# Greasy Centre, Charged Rim: Designing a Binder for an Exonuclease-Domain Surface

How does a small protein hold a surface that is oily in one place and charged a few steps away? Aromatic rings offer a binder a large area to cover, but they reward only side chains of suitable size and polarity. The charged and amide groups around them call for partners of their own. A binder for this site must match both kinds of surface at once.

The target is an exonuclease domain-containing protein, and the binder is a minibinder of 65 residues. Every structure and every outcome described here is computed; none has been measured, and whether any of these designs really binds is unknown.

Target sequence: MSSIYSKLKDIIIIDVEASGSYPIEIGFITSSGKIESNLIRRHHSWLSWDYRAERKVHKISKNMLSSHGISVRNACTWLNESLCGKTVYSDCAQNDNKWLRALFSAGNCGQNFRVLDTNNLMPQYPKRFYNEKFLEFKRKNYKLTQQHRVDSDVLVIKDSLLELAELEEFINEQFN

Starting binder sequence: MLTEKQKKKIMDFLSQFKSFYKDLKKNADDSKEIKELLKTAEKYLKNLNLTEDNITSKAQEVVSR

In silico complex, binder last:
């Protein structure tokens, strides 16, 4: 059975912040710890704004997007060039895939990489144990941040997966 | 020497695995999917040198470290 450690060797973790149905910030961390992220300028067809998420979650304003965001087209190019042919992981892949579909639809191009949920990295049983410990590690690591931005979130997810890999190794060592 | 936190992690793992394994055995006759999960769980126990019969004694051994 492959260990969590072995699955993390070439891992890429992706995270998306959104306003309702539309992505506003996307970032990823590589196995080496390199982080890349971009704010996404609003596409003209994206007409709604989720003020609750702005106030309570990400603290990203419309003005931040207009001032510092890249275009949807450039975001699609950036992600495709960076992630071409790879499988990357998200701790909320259902939502992140929905937001990525909105991005690539607005950019009129195809996505050339896959996003799977981090749940696919867990030992198949007892999967609940590992999922509960992963959530526990994430909660601990999120307490060390003041805002939920993609660059801090991908690091939290990666660090929590590393702690989980250490736990798996520790448990296996007890039963030699 | 194991810390109390380390012992708790091991005991939590064993408790959840025992409960999960017991539920699989209880329901194995109802589903081909559950039978396949049971086979995988038994292989995983074997890889850890664990059996259904020795989980409790292994738990006590770990606690006493």
């Amino acid at each position: 059975m492959s260990s969590i450690y072995s699955k993390l060797k070439d891992i890429i973790i992706i995270d998306v912040e959104a306003s309702g149905s539309y992505p506003i910030e996307i970032g990823f961390i590589t196995s080496s710890g390199k982080i890349e992220s971009n704010l996404i300028r609003r596409h003209h067809s994206w007409l709604s704004w989720d003020y609750r998420a702005e106030r309570k979650v990400h603290k990203i304003s419309k003005n931040m997007l207009s001032s510092h965001g890249i275009s949807v087209r450039n975001a699609c190019t950036w992600l495709n060039e960076s992630l071409c042919g790879k499988t990357v992981y998200s701790d909320c892949a259902q939502n992140d895939n929905k937001w990525l579909r909105a991005l690539f639809s607005a950019g009129n191009c195809g996505q050339n990489f896959r996003v799977l949920d981090t749940n696919n990295l867990m030992p198949q049983y007892p999967k609940r144990f590992y999922n509960e410990k992963f959530l526990e590690f994430k909660r601990k690591n999120y307490k060390l941040t003041q805002q939920h931005r993609v660059d801090s979130d991908v690091l939290v997810i990666k660090d929590s997966l590393l702690e989980l890999a250490e736990l798996e190794e520790f448990i296996n060592e007890q039963f030699n | 020497m194991l810390t109390e936190k380390q012992k708790k992690k091991i005991m939590d793992f064993l408790s959840q695995f025992k409960s999960f394994y017991k539920d699989l055995k209880k329901n194995a006759d109802d589903s081909k999917e559950i039978k396949e999960l049971l086979k995988t769980a038994e292989k995983y126990l074997k890889n850890l040198n664990l059996t259904e019969d020795n989980i409790t004694s292994k738990a006590q051994e770990v606690v006493s470290r």

The target's site combines a loop around Tyr125 and Pro126, a helix carrying Arg128, Phe129 and Lys133, and a helix near the chain's end carrying Phe170, Ile171 and Phe175. The binder lays its first helix across this surface, and its second helix and the loop after it add further contacts.

## The Lys133 rim and the Phe175 edge

The first design carries two mutations, aspartate 12 to glutamine and leucine 50 to valine. In the starting binder, Asp12 forms a salt bridge with target Lys133, while Leu50, in a loop, packs against target Phe175. Together the mutations are predicted to impair binding, so the starting binder remains the best design so far. The variant's pose is too uncertain to show new contacts. Glutamine has no charge to pair with the lysine, which may contribute, but the pair does not separate the two effects.

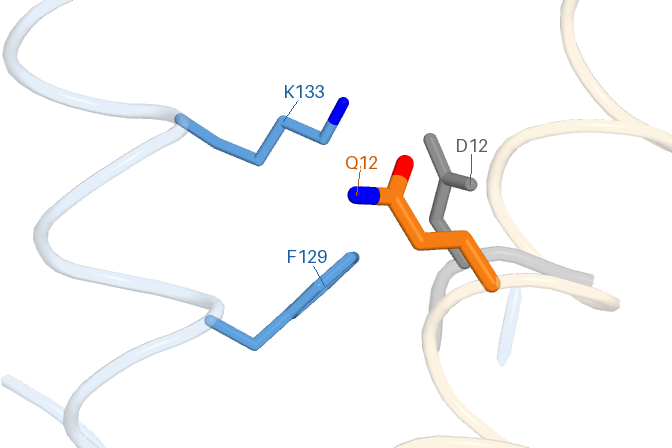
Close-up of aspartate 12 to glutamine, laid onto the earlier design's pose, with the old side chain gray, the new one orange and target residues Phe129 and Lys133 blue. These views use one predicted model apiece and draw its polar contacts as dashes; a bond that most other predictions lack is treated as absent in the text.

The next design combines glutamine 6 to tryptophan with asparagine 49 to methionine. Gln6, on the first helix, lies against target Phe170; the side chain of Asn49, in the loop, hydrogen-bonds to the backbone of target Phe175. The result is a predicted loss, and the starting binder stays in place. No reliable pose emerges. Methionine cannot replace asparagine's side-chain hydrogen bond, a plausible part of the cost, though the bulky tryptophan may matter too.

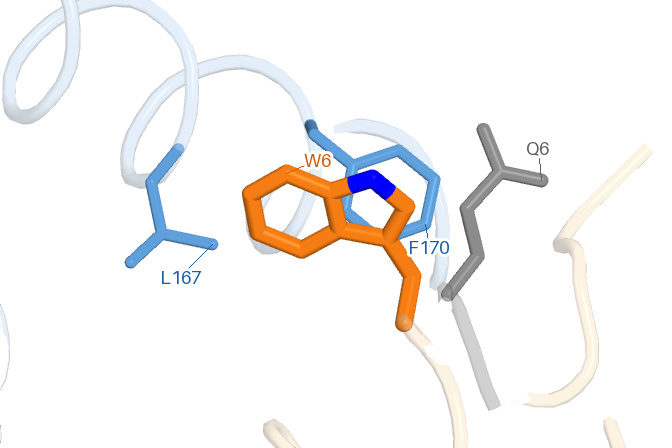
Close-up of glutamine 6 to tryptophan, laid onto the earlier design's pose, with target residues Leu167 and Phe170.

Leucine 50 to valine now appears alone, again replacing a side chain that packs on target Phe175. It is predicted to be harmful, and the best design so far does not change. The new contacts cannot be read with confidence. Valine is smaller than leucine, so it probably covers less of the phenylalanine ring.

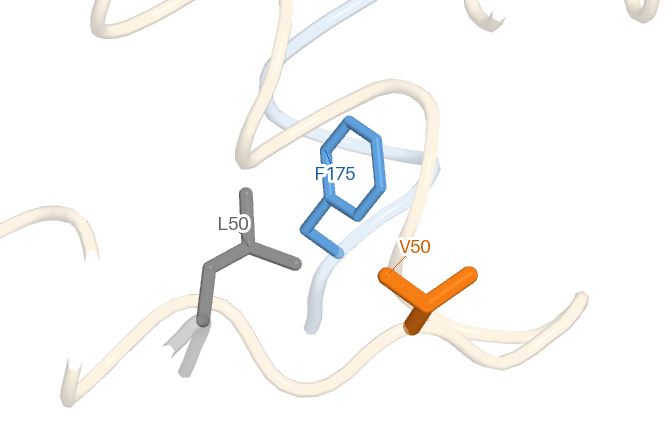
Close-up of leucine 50 to valine, laid onto the earlier design's pose, with target residue Phe175.

## The hydrophobic face of the first helix

Here leucine 14 to alanine is paired with tyrosine 44 to lysine. Leu14 packs on target Phe175, and Tyr44, on the second helix, packs on target Met1 and Tyr125. Binding is predicted to weaken, and the starting binder is kept. The model does not settle on a dependable interface. Alanine offers less hydrophobic surface and lysine gives up an aromatic ring; either change, or both, could account for the loss.

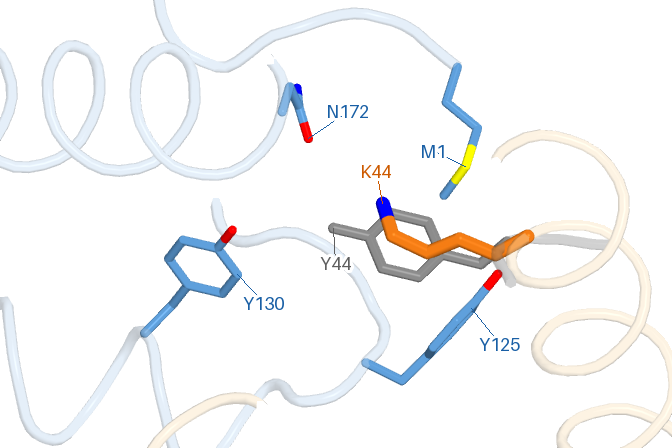
Close-up of tyrosine 44 to lysine, laid onto the earlier design's pose, with target residues Met1, Tyr125, Tyr130 and Asn172.

The next design has a single mutation, phenylalanine 13 to tyrosine. Phe13 sits among target Pro126, Phe129, Ile171 and Phe175. The change brings a predicted loss, leaving the best design so far as it was. The pose is again uncertain. Tyrosine keeps the ring but adds a polar hydroxyl, which probably suits these hydrophobic neighbours poorly.

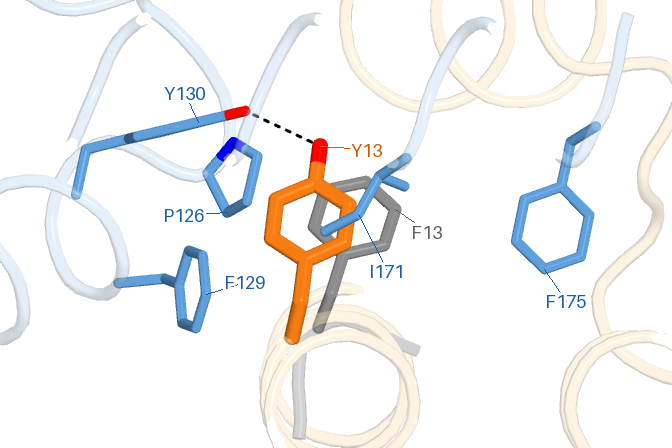
Close-up of phenylalanine 13 to tyrosine, with target residues Pro126, Phe129, Tyr130, Ile171 and Phe175.

One turn earlier on the same helix, isoleucine 10 to asparagine is also tested alone. Ile10 packs on target Phe170 and Gln174. The mutation is predicted to impair binding and is not carried forward. No trustworthy contacts can be assigned to Asn10. Its polar amide is likely a poor substitute for a hydrophobic side chain against Phe170.

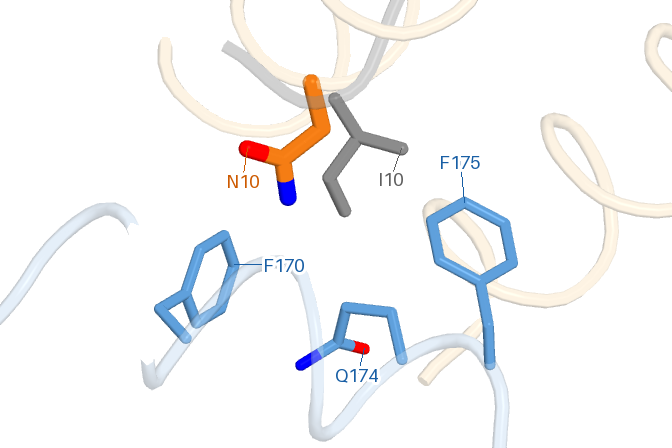
Close-up of isoleucine 10 to asparagine, laid onto the earlier design's pose, with target residues Phe170, Gln174 and Phe175.

## The Phe170 edge and the second helix

Two mutations come next: glutamine 6 to glutamate and leucine 37 to glutamine. Gln6 packs on target Phe170, while Leu37, on the second helix, only grazes target Gln124. This is a predicted gain, and the design becomes the best so far, carrying Glu6 and Gln37 forward. Glu6 still packs on Phe170, and Gln37 makes only slight contact, now with target Tyr125. Contacts this similar do not explain the improvement, and the pair leaves the credit unassigned.

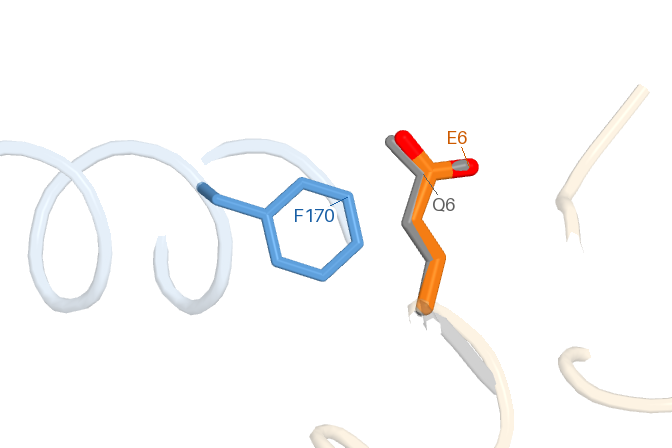
Close-up of glutamine 6 to glutamate, with target residue Phe170.

On this new background, leucine 48 to isoleucine is joined by leucine 50 to valine. Leu48 packs on target Asn172 and Phe175, and Leu50 on Phe175. The combination is predicted to be nearly harmless, with binding about the same, and the best design so far is retained. Ile48 keeps Phe175 but loses Asn172, while Val50 has no steady contact. Valine 50 cost more when tested alone on the starting binder; the changed background or the isoleucine may explain the difference.

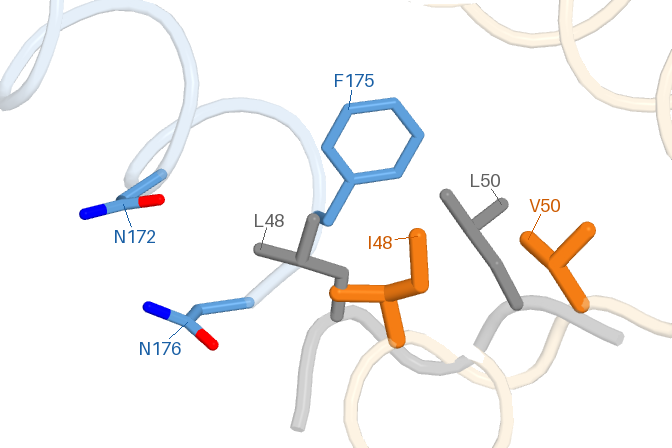
Close-up of leucine 48 to isoleucine and leucine 50 to valine, with target residues Asn172, Phe175 and Asn176.

The following design joins glutamate 6 to leucine with phenylalanine 13 to methionine. Glu6 packs on target Phe170; Phe13 still touches Pro126, Phe129, Ile171 and Phe175 of the target. Binding is predicted to suffer, so both original residues stay. The variant yields no clear set of contacts. Methionine is hydrophobic but lacks an aromatic ring, a possible reason for the loss, although leucine 6 could share in it.

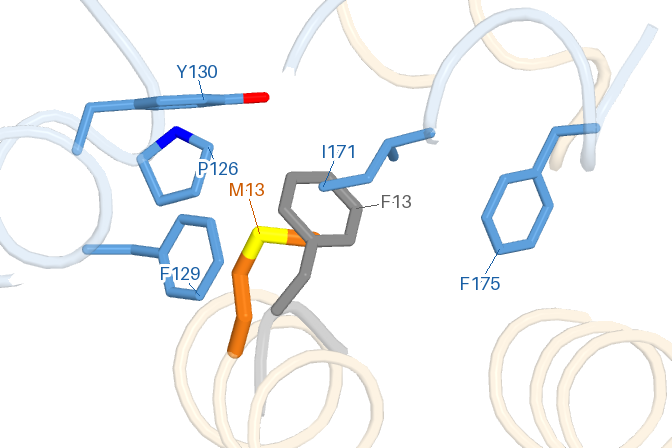
Close-up of phenylalanine 13 to methionine, with target residues Pro126, Phe129, Tyr130, Ile171 and Phe175.

## The Tyr44 corner and the supporting contacts

Tyrosine 44 to lysine returns, this time with asparagine 47 to tyrosine. Tyr44 packs on target Met1, Tyr125 and Pro126, and Asn47 lies at the margin near target Met1 and Asn176. The predicted loss is large, and the best design so far stands. The new arrangement cannot be modelled with confidence. Losing the aromatic side chain at position 44 is a likely contributor, but the added bulk at 47 is not ruled out.

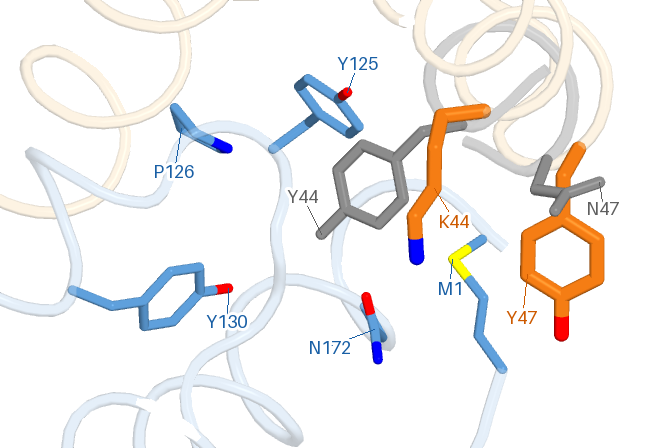
Close-up of tyrosine 44 to lysine and asparagine 47 to tyrosine, laid onto the earlier design's pose, with target residues Met1, Tyr125, Pro126, Tyr130 and Asn172.

Next, leucine 14 to tyrosine is combined with arginine 65 to alanine. Leu14 packs on target Phe175, and the side chain of Arg65, near the binder's end, hydrogen-bonds to the backbone of target Gln174. The pair is predicted to be harmful and is set aside. Its pose remains unresolved. Alanine cannot make arginine's side-chain hydrogen bond, and tyrosine is larger and more polar than leucine; the two costs cannot be separated.

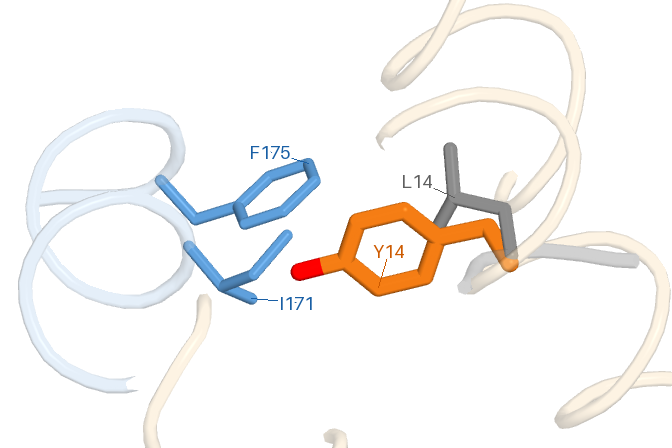
Close-up of leucine 14 to tyrosine, laid onto the earlier design's pose, with target residues Ile171 and Phe175.

Isoleucine 10 to valine arrives together with valine 62 to threonine. Ile10 packs on target Phe170 and Gln174, while Val62, on the third helix, packs on target Phe175. A large predicted loss follows, and neither mutation is kept. The contacts of the variant are not defined. Valine is smaller than isoleucine and threonine more polar than valine, so both changes may weaken hydrophobic packing.

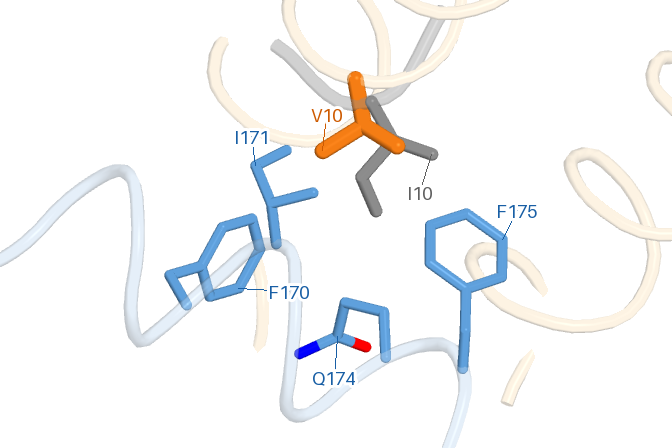
Close-up of isoleucine 10 to valine, laid onto the earlier design's pose, with target residues Phe170, Ile171, Gln174 and Phe175.

Aspartate 12 to valine is then paired with leucine 24 to phenylalanine. Asp12 holds its salt bridge with target Lys133, and Leu24 makes only a slight contact with target Tyr125. Binding is predicted to decline, and the best design so far remains. The model gives no firm replacement contacts. Valine cannot form a salt bridge, which may explain part of the loss.

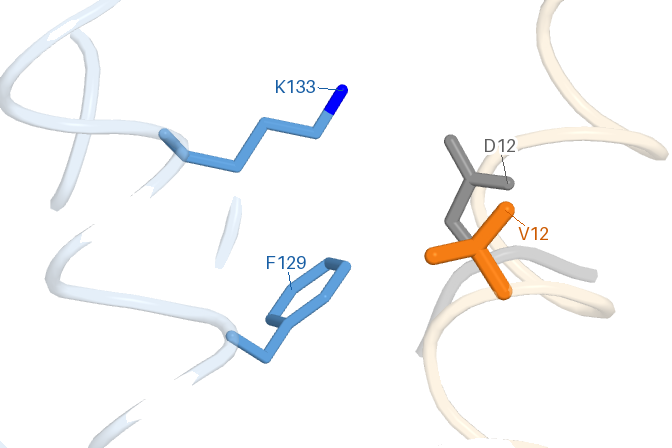
Close-up of aspartate 12 to valine, with target residues Phe129 and Lys133.

## The binder's opening loop

A lone mutation, leucine 2 to glutamine, changes the loop before the first helix. Leu2 packs on target Phe170. Here the predicted gain is large, and Gln2 joins the best design so far. It gives up the Phe170 contact and hydrogen-bonds to target Gln174. Elsewhere, Ile10 adds contact with Phe175, Phe13 exchanges Pro126 and Phe175 for Leu167, and Gln16 hydrogen-bonds to Lys133 instead of Glu132. A polar side chain probably suits the glutamine on the target, though these shifts may also contribute.

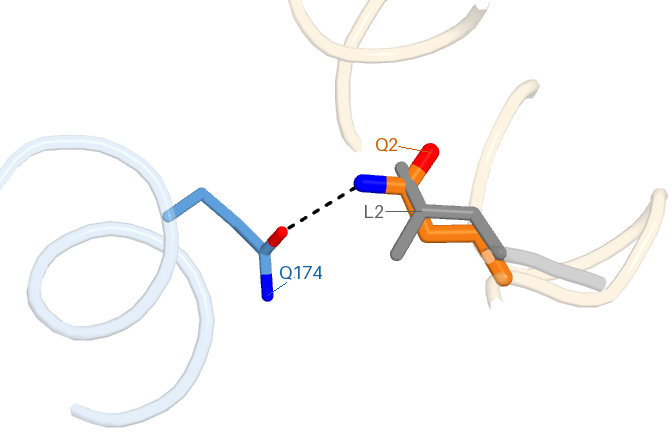
Close-up of leucine 2 to glutamine, with the old binder laid onto the new pose and target residue Gln174.

## The Tyr125 loop and the Arg128 rim

The next design combines glutamine 16 to serine with threonine 40 to isoleucine. Gln16 packs on target Phe129 and hydrogen-bonds to target Lys133; Thr40 packs on target Tyr125. Binding is predicted to drop sharply, and the design is not adopted. Ser16 keeps Phe129 but loses the Lys133 hydrogen bond, while Ile40 touches both Tyr125 and Pro126. Lys9 also loses target Leu167, and Val62 gains Gln174. Serine's shorter side chain may be the weak point, but this pair alone cannot show it.

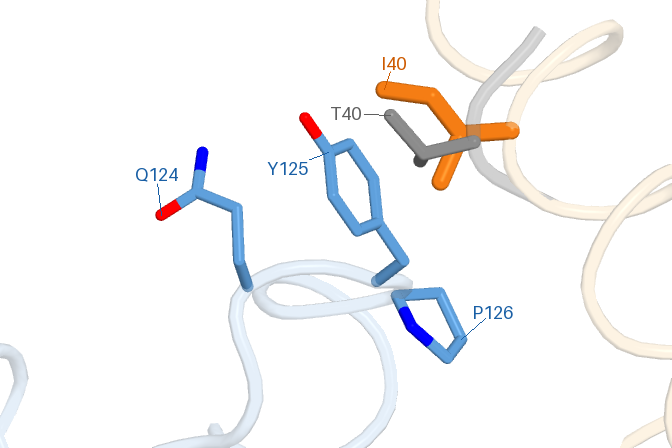
Close-up of threonine 40 to isoleucine, with target residues Gln124, Tyr125 and Pro126.

Threonine 40 to isoleucine appears again, now beside asparagine 27 to glutamate. Thr40 packs on target Tyr125, and Asn27 has no steady target contact. The pair is predicted to improve binding, and Glu27 and Ile40 enter the best design so far. Glu27 forms a salt bridge with target Arg128, and Ile40 again reaches both Tyr125 and Pro126. Gln37 packs on Pro126 and its side chain hydrogen-bonds to the backbone of Arg128, while some packing by Gln16, Phe17 and Phe20 is lost. Opposite charges plausibly favor the glutamate, but the credit belongs to the pair.

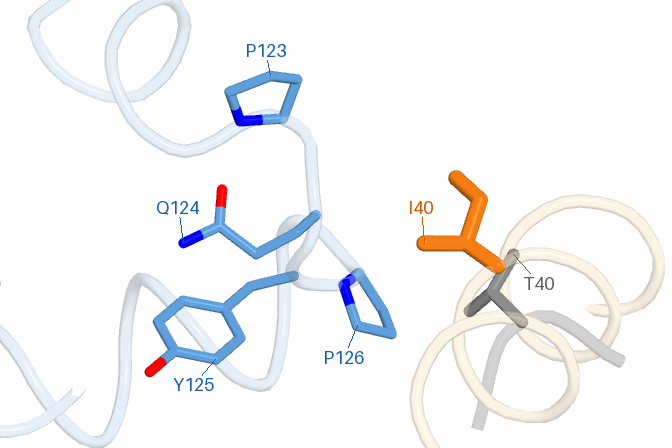
Close-up of threonine 40 to isoleucine, with target residues Pro123, Gln124, Tyr125 and Pro126.

Another design places isoleucine 10 to valine beside lysine 58 to arginine. Ile10 now packs on target Phe170, Gln174 and Phe175, while Lys58, on the third helix, only grazes Phe175. The predicted loss is large, and the best design so far is unchanged. Val10 keeps the two phenylalanines but loses Gln174; Arg58 packs on Phe175. The salt bridge between Glu27 and target Arg128 also disappears, despite a few new contacts elsewhere. Valine's smaller side chain may fill the site less well, though arginine 58 is not cleared.

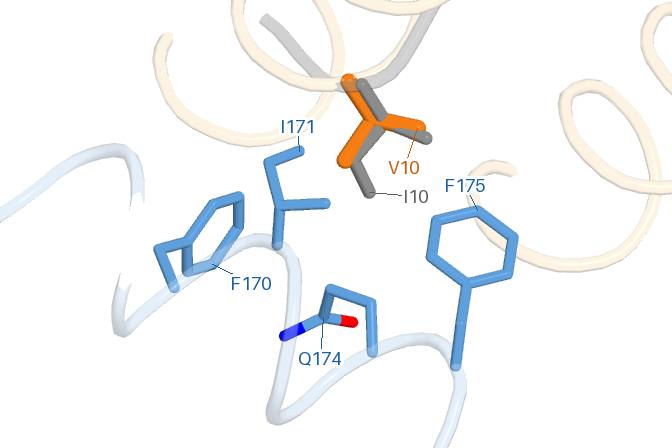
Close-up of isoleucine 10 to valine, with target residues Phe170, Ile171, Gln174 and Phe175.

The best design overall is therefore the one carrying Gln2, Glu6, Glu27, Gln37 and Ile40. Its predicted gain over the starting binder is large, and its interface is modelled with confidence.

Final binder sequence: MQTEKEKKKIMDFLSQFKSFYKDLKKEADDSKEIKEQLKIAEKYLKNLNLTEDNITSKAQEVVSR

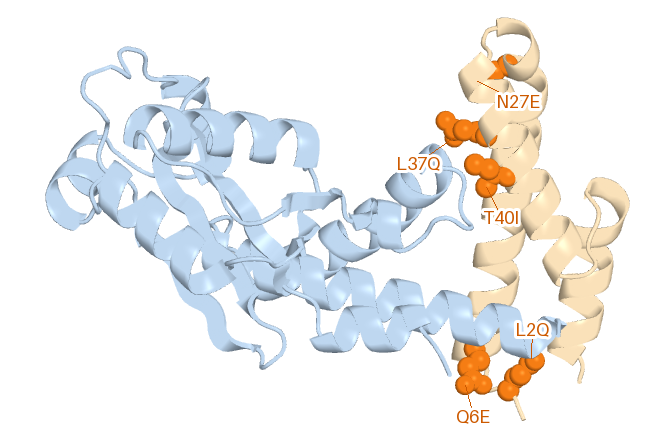
The whole final complex, with the target pale blue, the binder pale orange and the side chains that differ from the start shown as orange spheres.

## What this target wants from a binder

The predictions favor a hydrophobic first-helix face against target Phe129, Phe170, Ile171 and Phe175. Position 13 favors phenylalanine: tyrosine fails to match it alone, and methionine does so in company. Position 10 favors isoleucine: asparagine brings a loss alone, and valine appears in two pairs with large losses. Leucine at 14 looks suitable, but alanine and tyrosine were tested there only alongside other changes. Leucine at 50 is a cautious preference, since valine is harmful alone yet nearly harmless beside isoleucine 48.

Around that centre, polarity should follow the target's own groups. Glutamine at position 2 has the clearest support, a large predicted gain by itself, with a hydrogen bond to target Gln174. Glutamate at 27 can pair with target Arg128, and isoleucine at 40 can cover Tyr125 and Pro126, but their benefit is established only together. The same holds for Glu6 and Gln37. Gln16, which hydrogen-bonds to target Lys133 and Glu136 in the final model, is worth keeping, as is Tyr44, which packs on Tyr125 and hydrogen-bonds to Glu168. Support for Asp12, Asn49, Val62 and Arg65 is more tentative, because each was changed only in a pair.

What the predictions advise against is placing polar groups in the hydrophobic centre, trimming side chains that fill it, or removing a polar partner without replacing its contact. Contacts alone are not a complete guide: Ile40 makes the same ones in a design that loses and in one that gains.